Engineer: The site on this acyl carrier protein, from the Microgenomates group, mixes greasy side chains with polar and charged ones across loops and helices. How can a nanobody cover the first kind without stranding the second away from water?

The target sequence is MNTLNQLTPQEQRIIEIISSHFGLDKENVTPASDLVDDLNLQPLELVDLTETLNQKLDINLDTAEASQWKTILDIVHSVMENGDPIKIQANQVNE

The starting nanobody is EVQLAESGGGLVEPGGSLRLSCAASGRTRVLRQMGWGRQAPGKQRELVATIFSWGTTEYVDSVKGRFTISRDNAKNTVYLQMNSLKPEDTAVYYCNALWFLPTGGMGESWGQGTQVTVSS

Analyst: We can follow that round by round, comparing each variant with the baseline, the best design so far. Every structure and outcome here comes from computational prediction, not from an assay. Numbering runs sequentially along each chain, not by an antibody scheme.

Engineer: True or false: F52G in CDR2 with F100Q in CDR3 changes predicted binding very little.

Analyst: False; predicted binding deteriorates. Two aromatic rings are gone, but neither the starting design nor this variant has a reliable modelled position on the target, so contacts can't explain the drop.

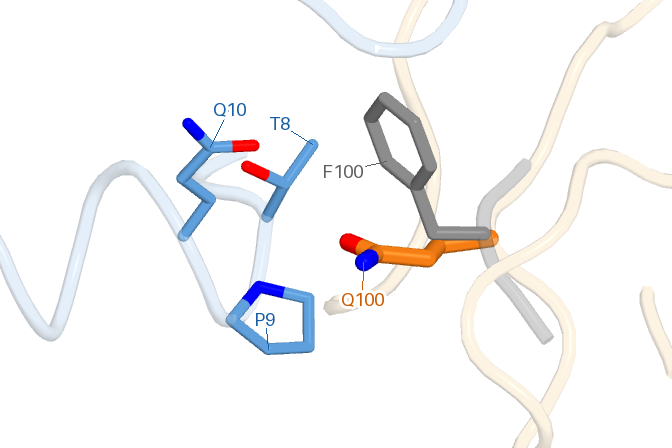
F100Q near target T8, P9 and Q10, with the old binder laid onto the new pose; the old side chain is gray, the new one orange and the target's residues blue. In every panel, a dashed line is a polar contact in that particular model; the text goes by what most predictions agree on, which may be fewer bonds.

Engineer: What happens if we go with R29T in CDR1 and L98V in CDR3?

Analyst: Nothing really; predicted binding is roughly unchanged. Removing a charge and shortening a greasy side chain leaves the placement just as uncertain. The start remains the baseline.

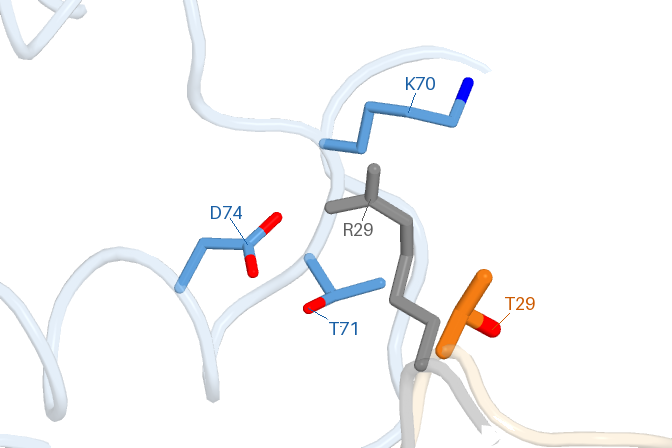
R29T with target K70, T71 and D74.

Engineer: Evaluate the effect of F100R on affinity.

Analyst: Predicted affinity decreases. A positive charge might seem suited to an acidic target, but it doesn't help here. With the docking still unsettled, no contact tells us why.

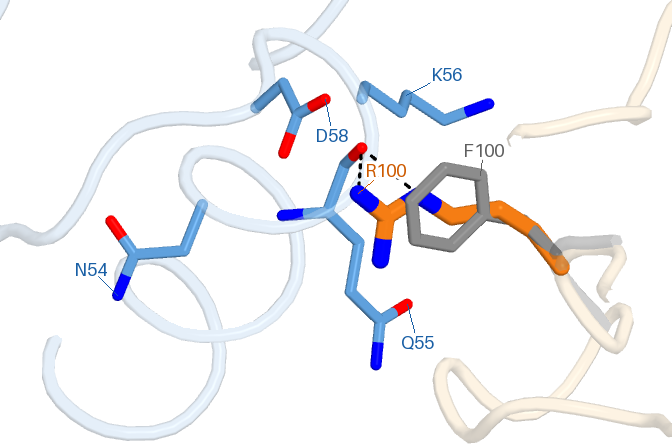
F100R near target N54, Q55, K56 and D58, with the old binder laid onto the new pose.

Engineer: Suppose V30F and Q33N were introduced into CDR1. What would happen?

Analyst: Binding would likely improve greatly, and the pair becomes the baseline. The nanobody now has a well-defined place on the target. Its F30 lies against target A32, T71 and L73, while its N33 only grazes target L4. A broad ring may bridge that patch better than valine can, though the two mutations arrive together and share the credit.

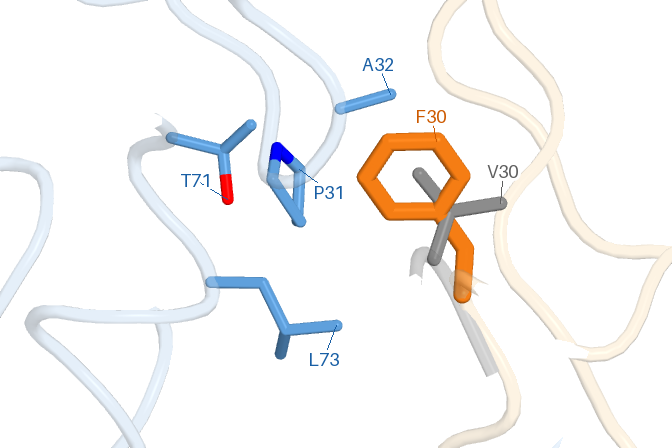
V30F with target P31, A32, T71 and L73.

Engineer: True or false: against this new baseline, W54L in CDR2 with M106T in CDR3 makes little difference.

Analyst: False; predicted binding deteriorates sharply, and the docking becomes unreliable. In the baseline, the binder's W54 covers target E11, V76, H77 and M80, and its M106 rests on target N5 and Q6. Both replacements are smaller, so lost surface at either spot could be responsible.

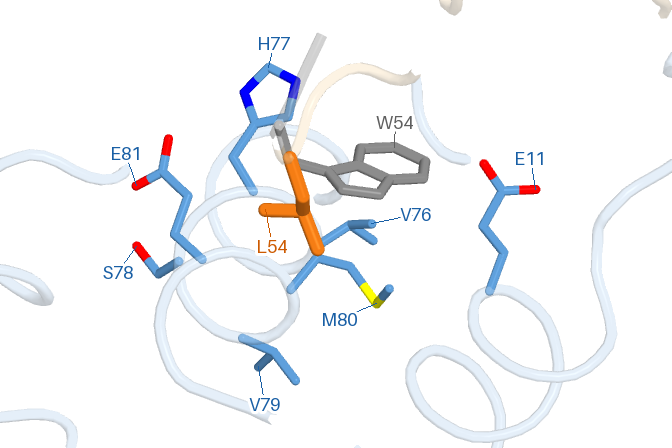
W54L with target E11 and V76 through E81, the variant laid onto the earlier design's pose.

Engineer: What happens with N33I and M106L?

Analyst: Predicted binding gets much weaker, again with no dependable placement. The binder's N33 had only a glancing contact with target L4, and its M106 lay along target N5 and Q6. Branched side chains may fit one or both positions poorly, but the pair doesn't tell us which.

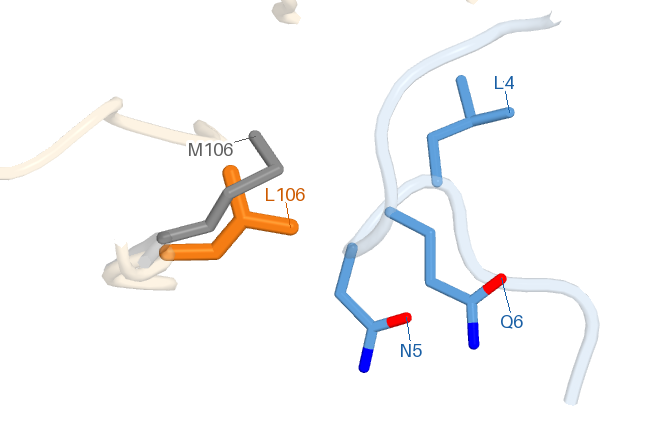
M106L with target L4, N5 and Q6, the variant laid onto the earlier design's pose.

Engineer: Evaluate S53D, in CDR2.

Analyst: Predicted affinity decreases. The binder's S53 sits against target H77 and hydrogen-bonds to it, whereas with aspartate the whole placement becomes uncertain. Aspartate can pair with histidine in principle, but its extra bulk and negative charge may be unwelcome on this acidic protein.

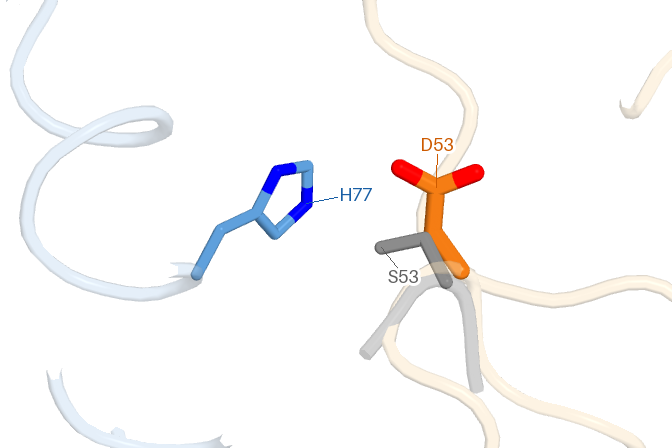
S53D with target H77.

Engineer: Suppose we introduced F30S.

Analyst: Binding would probably weaken. The ring that touched target A32, T71 and L73 is gone, and the model can no longer place the nanobody firmly. Since this mutation comes alone, it supports the idea that the binder's F30 is an anchor that a small polar residue can't replace.

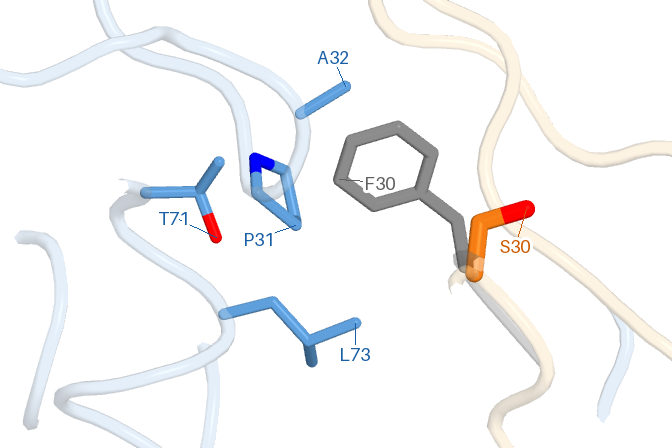
F30S with target P31, A32, T71 and L73.

Engineer: True or false: F100E with P102A, both in CDR3, changes binding very little.

Analyst: False; predicted binding deteriorates. The binder's F100 lay against target L7, P31 and L73. Glutamate instead touches and hydrogen-bonds to target T71, close to the like charge of target D74. Alanine loses proline's faint contacts with target T30 and A32.

The nanobody also shifts. Its W54 picks up target T8, but its F30 leaves target A32 and T71, and its S53 loses the bond to target H77. Charge repulsion, lost greasy contact and a looser loop could all contribute.

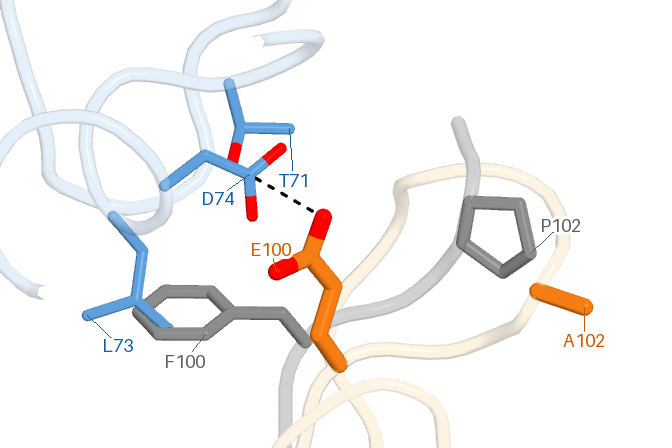
F100E and P102A with target T71, L73 and D74, the old binder laid onto the new pose.

Engineer: What happens if we go with T103K and M106F in CDR3?

Analyst: Predicted binding improves, and both mutations join the baseline. The binder's F106 keeps methionine's contacts with target N5 and Q6 and adds target L7, which the binder's F100 gives up. K103 merely brushes target T30, as threonine did. Elsewhere, the binder's framework L47 meets target L4, and its P102 backbone hydrogen-bonds to target T30. The ring's wider coverage is a plausible cause, but lysine could also help against an acidic target.

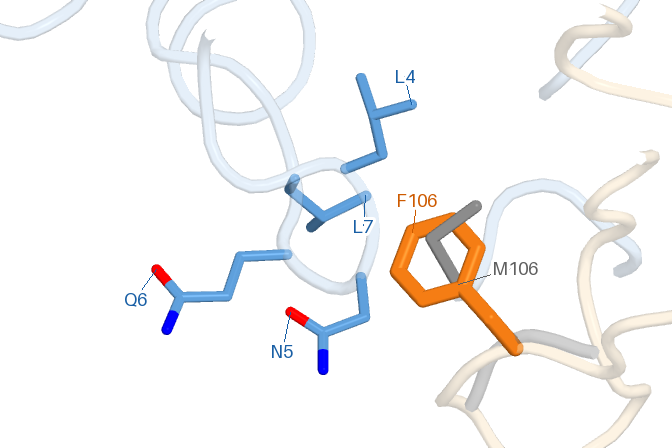
M106F with target L4, N5, Q6 and L7.

Engineer: Evaluate F52Y together with F106Y.

Analyst: Predicted affinity decreases steeply. The binder's residue 52 touches target T8 either way. Its Y106 hydrogen-bonds to target N5 but lets go of Q6 and L7, while its F100 trades target L73 for L7. The new bond may be poor compensation for that lost packing, though either added hydroxyl could be at fault.

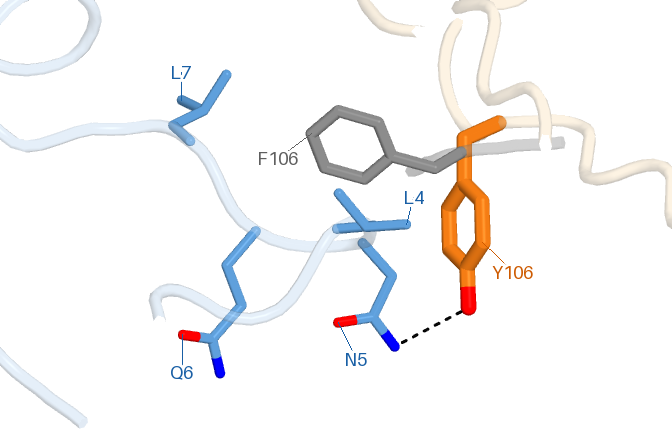
F106Y with target L4, N5, Q6 and L7.

Engineer: Suppose F100L and F106A were introduced.

Analyst: Binding would probably weaken a great deal. The binder's L100 keeps target P31 and L73 and adds A32, but its A106 touches only target L4, giving up N5, Q6 and L7. As the nanobody shifts, its W54 gains target T8 and L73, its F30 loses target A32 and T71, and its R32 loses a hydrogen bond to the target's L4 backbone. Shrinking both rings seems to disturb the fit well beyond CDR3.

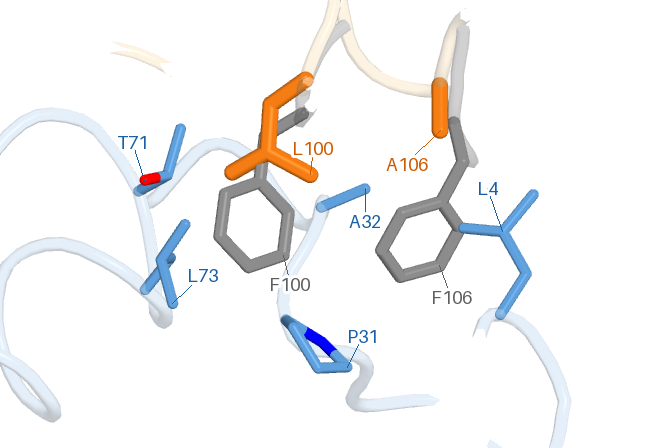
F100L and F106A with target L4, P31, A32, T71 and L73, the old binder laid onto the new pose.

Engineer: True or false: F30Y with S53A leaves binding about where it is.

Analyst: False; predicted binding deteriorates badly. The binder's Y30 keeps target A32 but loses T71 and L73. Its A53 can't hydrogen-bond to target H77 and hardly reaches it. The binder's F100 regains target L7, yet one hydroxyl added and another removed leave two contact points thinner, and either could explain the fall.

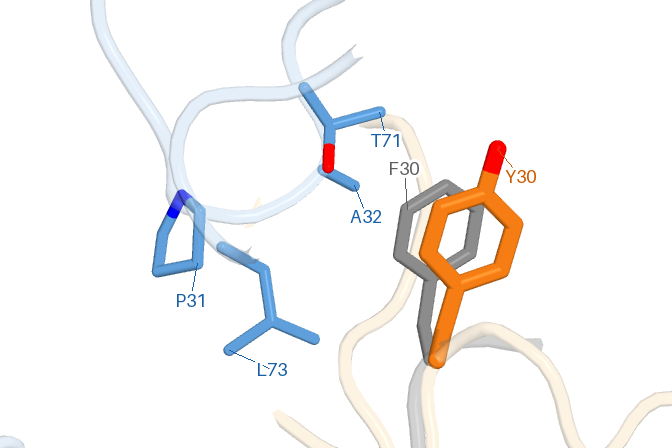
F30Y with target P31, A32, T71 and L73.

Engineer: What happens with L31V in CDR1 and F100W?

Analyst: Predicted binding gets far weaker. The binder's V31 loses leucine's light touch on target L73. Its W100 keeps target P31 and L73 and even adds a hydrogen bond to target E11, so the contacts don't account for so large a drop. The bigger ring may crowd the site, or L31 may help shape CDR1.

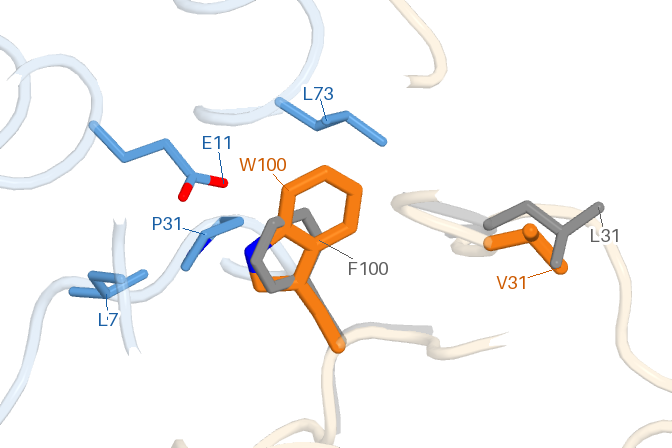
F100W and L31V with target L7, E11, P31 and L73.

Engineer: Evaluate F30I on its own.

Analyst: Predicted affinity decreases markedly. Isoleucine only skims target A32 and L73 and misses T71. The binder's F52 also loses target T8, although its F100 gains target L7. Greasiness alone appears insufficient at position 30. Taken with the valine, serine and tyrosine variants, this suggests a preference for a flat, unsubstituted ring.

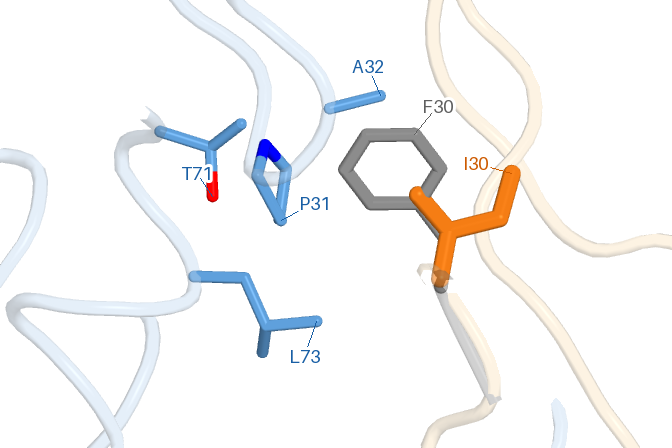
F30I with target P31, A32, T71 and L73.

Engineer: Suppose we introduced E58S in CDR2 along with F106N.

Analyst: Binding would probably be much weaker, and the placement is no longer trustworthy. In the baseline, the binder's E58 touches target M1 and its F106 spans target N5, Q6 and L7. Asparagine is polar like two of those partners but offers far less surface than the ring. That may be the trouble, though E58S can't be ruled out.

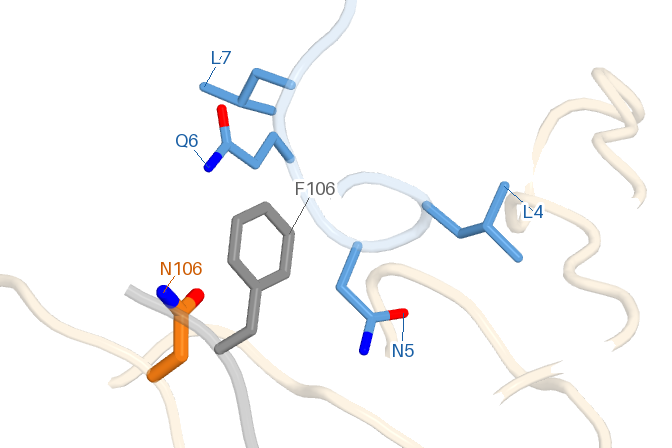
F106N with target L4, N5, Q6 and L7.

Engineer: True or false: F52M with W54R changes binding very little.

Analyst: False; predicted binding deteriorates severely, with no clear docking left. The binder's F52 had rested on target T8, and its W54 on target E11, V76, H77 and M80. Arginine could in principle pair with that glutamate, but two flexible chains probably can't reproduce the broad, rigid faces of two rings. Their separate effects are unknown.

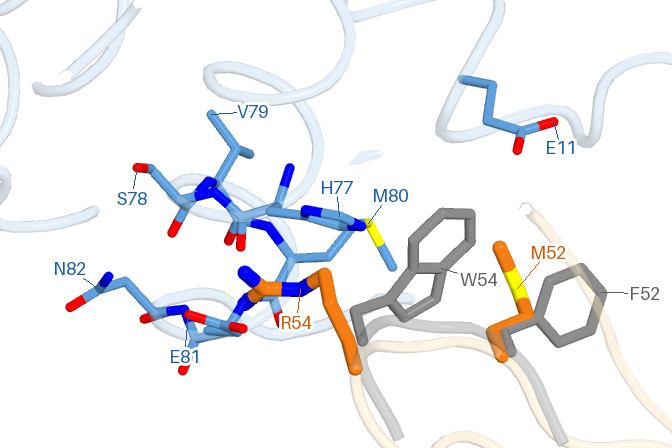
W54R and F52M with target E11 and H77 through N82, the variant laid onto the earlier design's pose.

Engineer: What happens if we go with F100Y?

Analyst: Predicted binding improves, and the mutation enters the baseline. The binder's Y100 retains target P31 and L73, adds contact with L7 and E11, and hydrogen-bonds to E11. Tyrosine seems to serve a polar neighbor while keeping the greasy contacts. Tryptophan also bonded to E11 in a variant that fared poorly, so shape may matter as well, although L31V clouds that comparison.

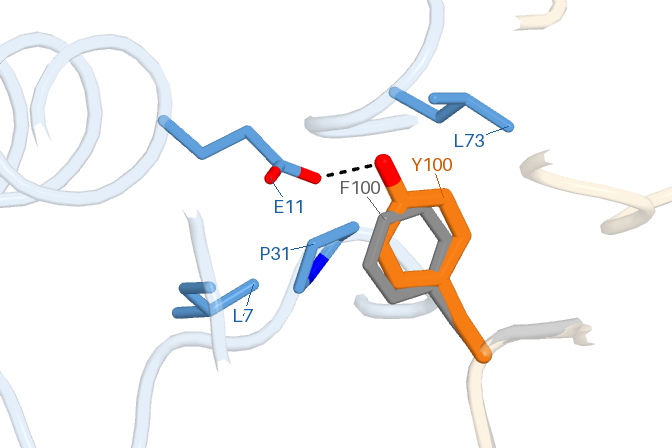
F100Y with target L7, E11, P31 and L73.

Engineer: Evaluate R29G.

Analyst: There is no discernible effect on predicted affinity, so the baseline keeps arginine. The binder's R29 only brushes target T71 and L73, and glycine still just reaches L73. This side chain seems to contribute little, consistent with the earlier neutral round that included R29T.

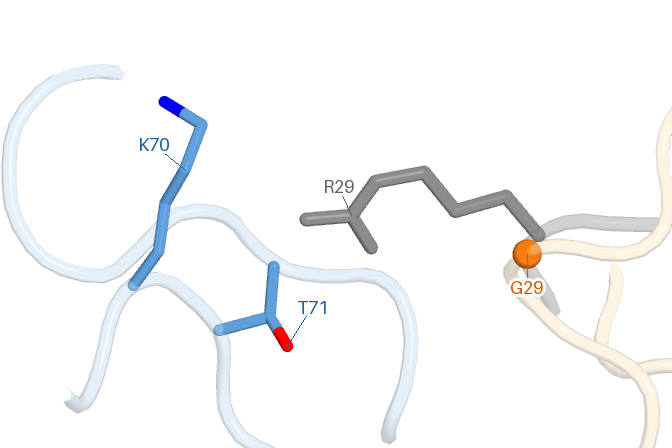
R29G with target K70 and T71.

Engineer: Which design comes out best overall?

Analyst: The one carrying V30F, Q33N, F100Y, T103K and M106F. It is predicted to bind far better than the start, with a confidently modelled interface.

Its sequence is EVQLAESGGGLVEPGGSLRLSCAASGRTRFLRNMGWGRQAPGKQRELVATIFSWGTTEYVDSVKGRFTISRDNAKNTVYLQMNSLKPEDTAVYYCNALWYLPKGGFGESWGQGTQVTVSS

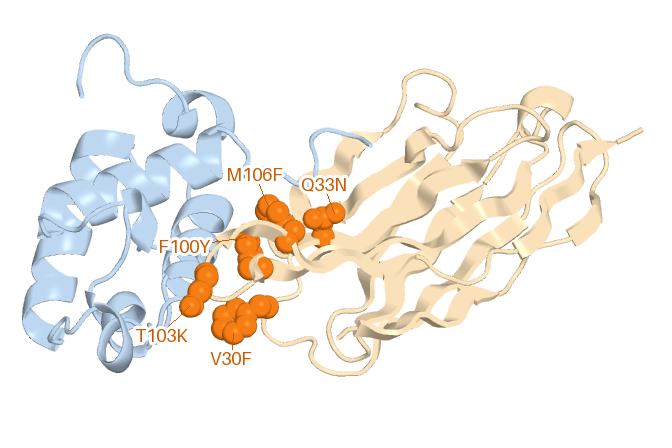
The whole final complex, with the target pale blue, the binder pale orange and the side chains that differ from the start as orange spheres.

Engineer: So what does this target want from a binder?

Analyst: The predictions favor aromatic rings spread across the site, with a few well-placed polar groups. On the binder, that means phenylalanine at 30 against target A32, T71 and L73, and tyrosine at 100, covering target L7, P31 and L73 while bonding to E11. Single mutations support both choices. Paired mutations also point, less firmly, to tryptophan at 54 over target E11, V76, H77 and M80, phenylalanine at 106 along target N5, Q6 and L7, and phenylalanine at 52 on target L4 and T8.

Among the polar contacts, the predictions favor a small hydroxyl at binder position 53 for target H77. In the final model, the binder's R32 forms a salt bridge with target E11 and hydrogen-bonds to the backbone of target L4 and Q6, and its P102 backbone bonds to target T30. Its L47, T50 and L98 gather around target L4. R32, L47 and T50 are never varied, so their importance is inferred from structure alone, while position 29 appears tolerant.

The predictions argue against swapping the rings for smaller or more flexible side chains, against acids at binder positions 53 and 100, and against treating aromatics as interchangeable. An added hydroxyl is favored at 100, where it gains a partner and keeps its packing, but appears in disfavored variants at 30 and 106, where packing is lost.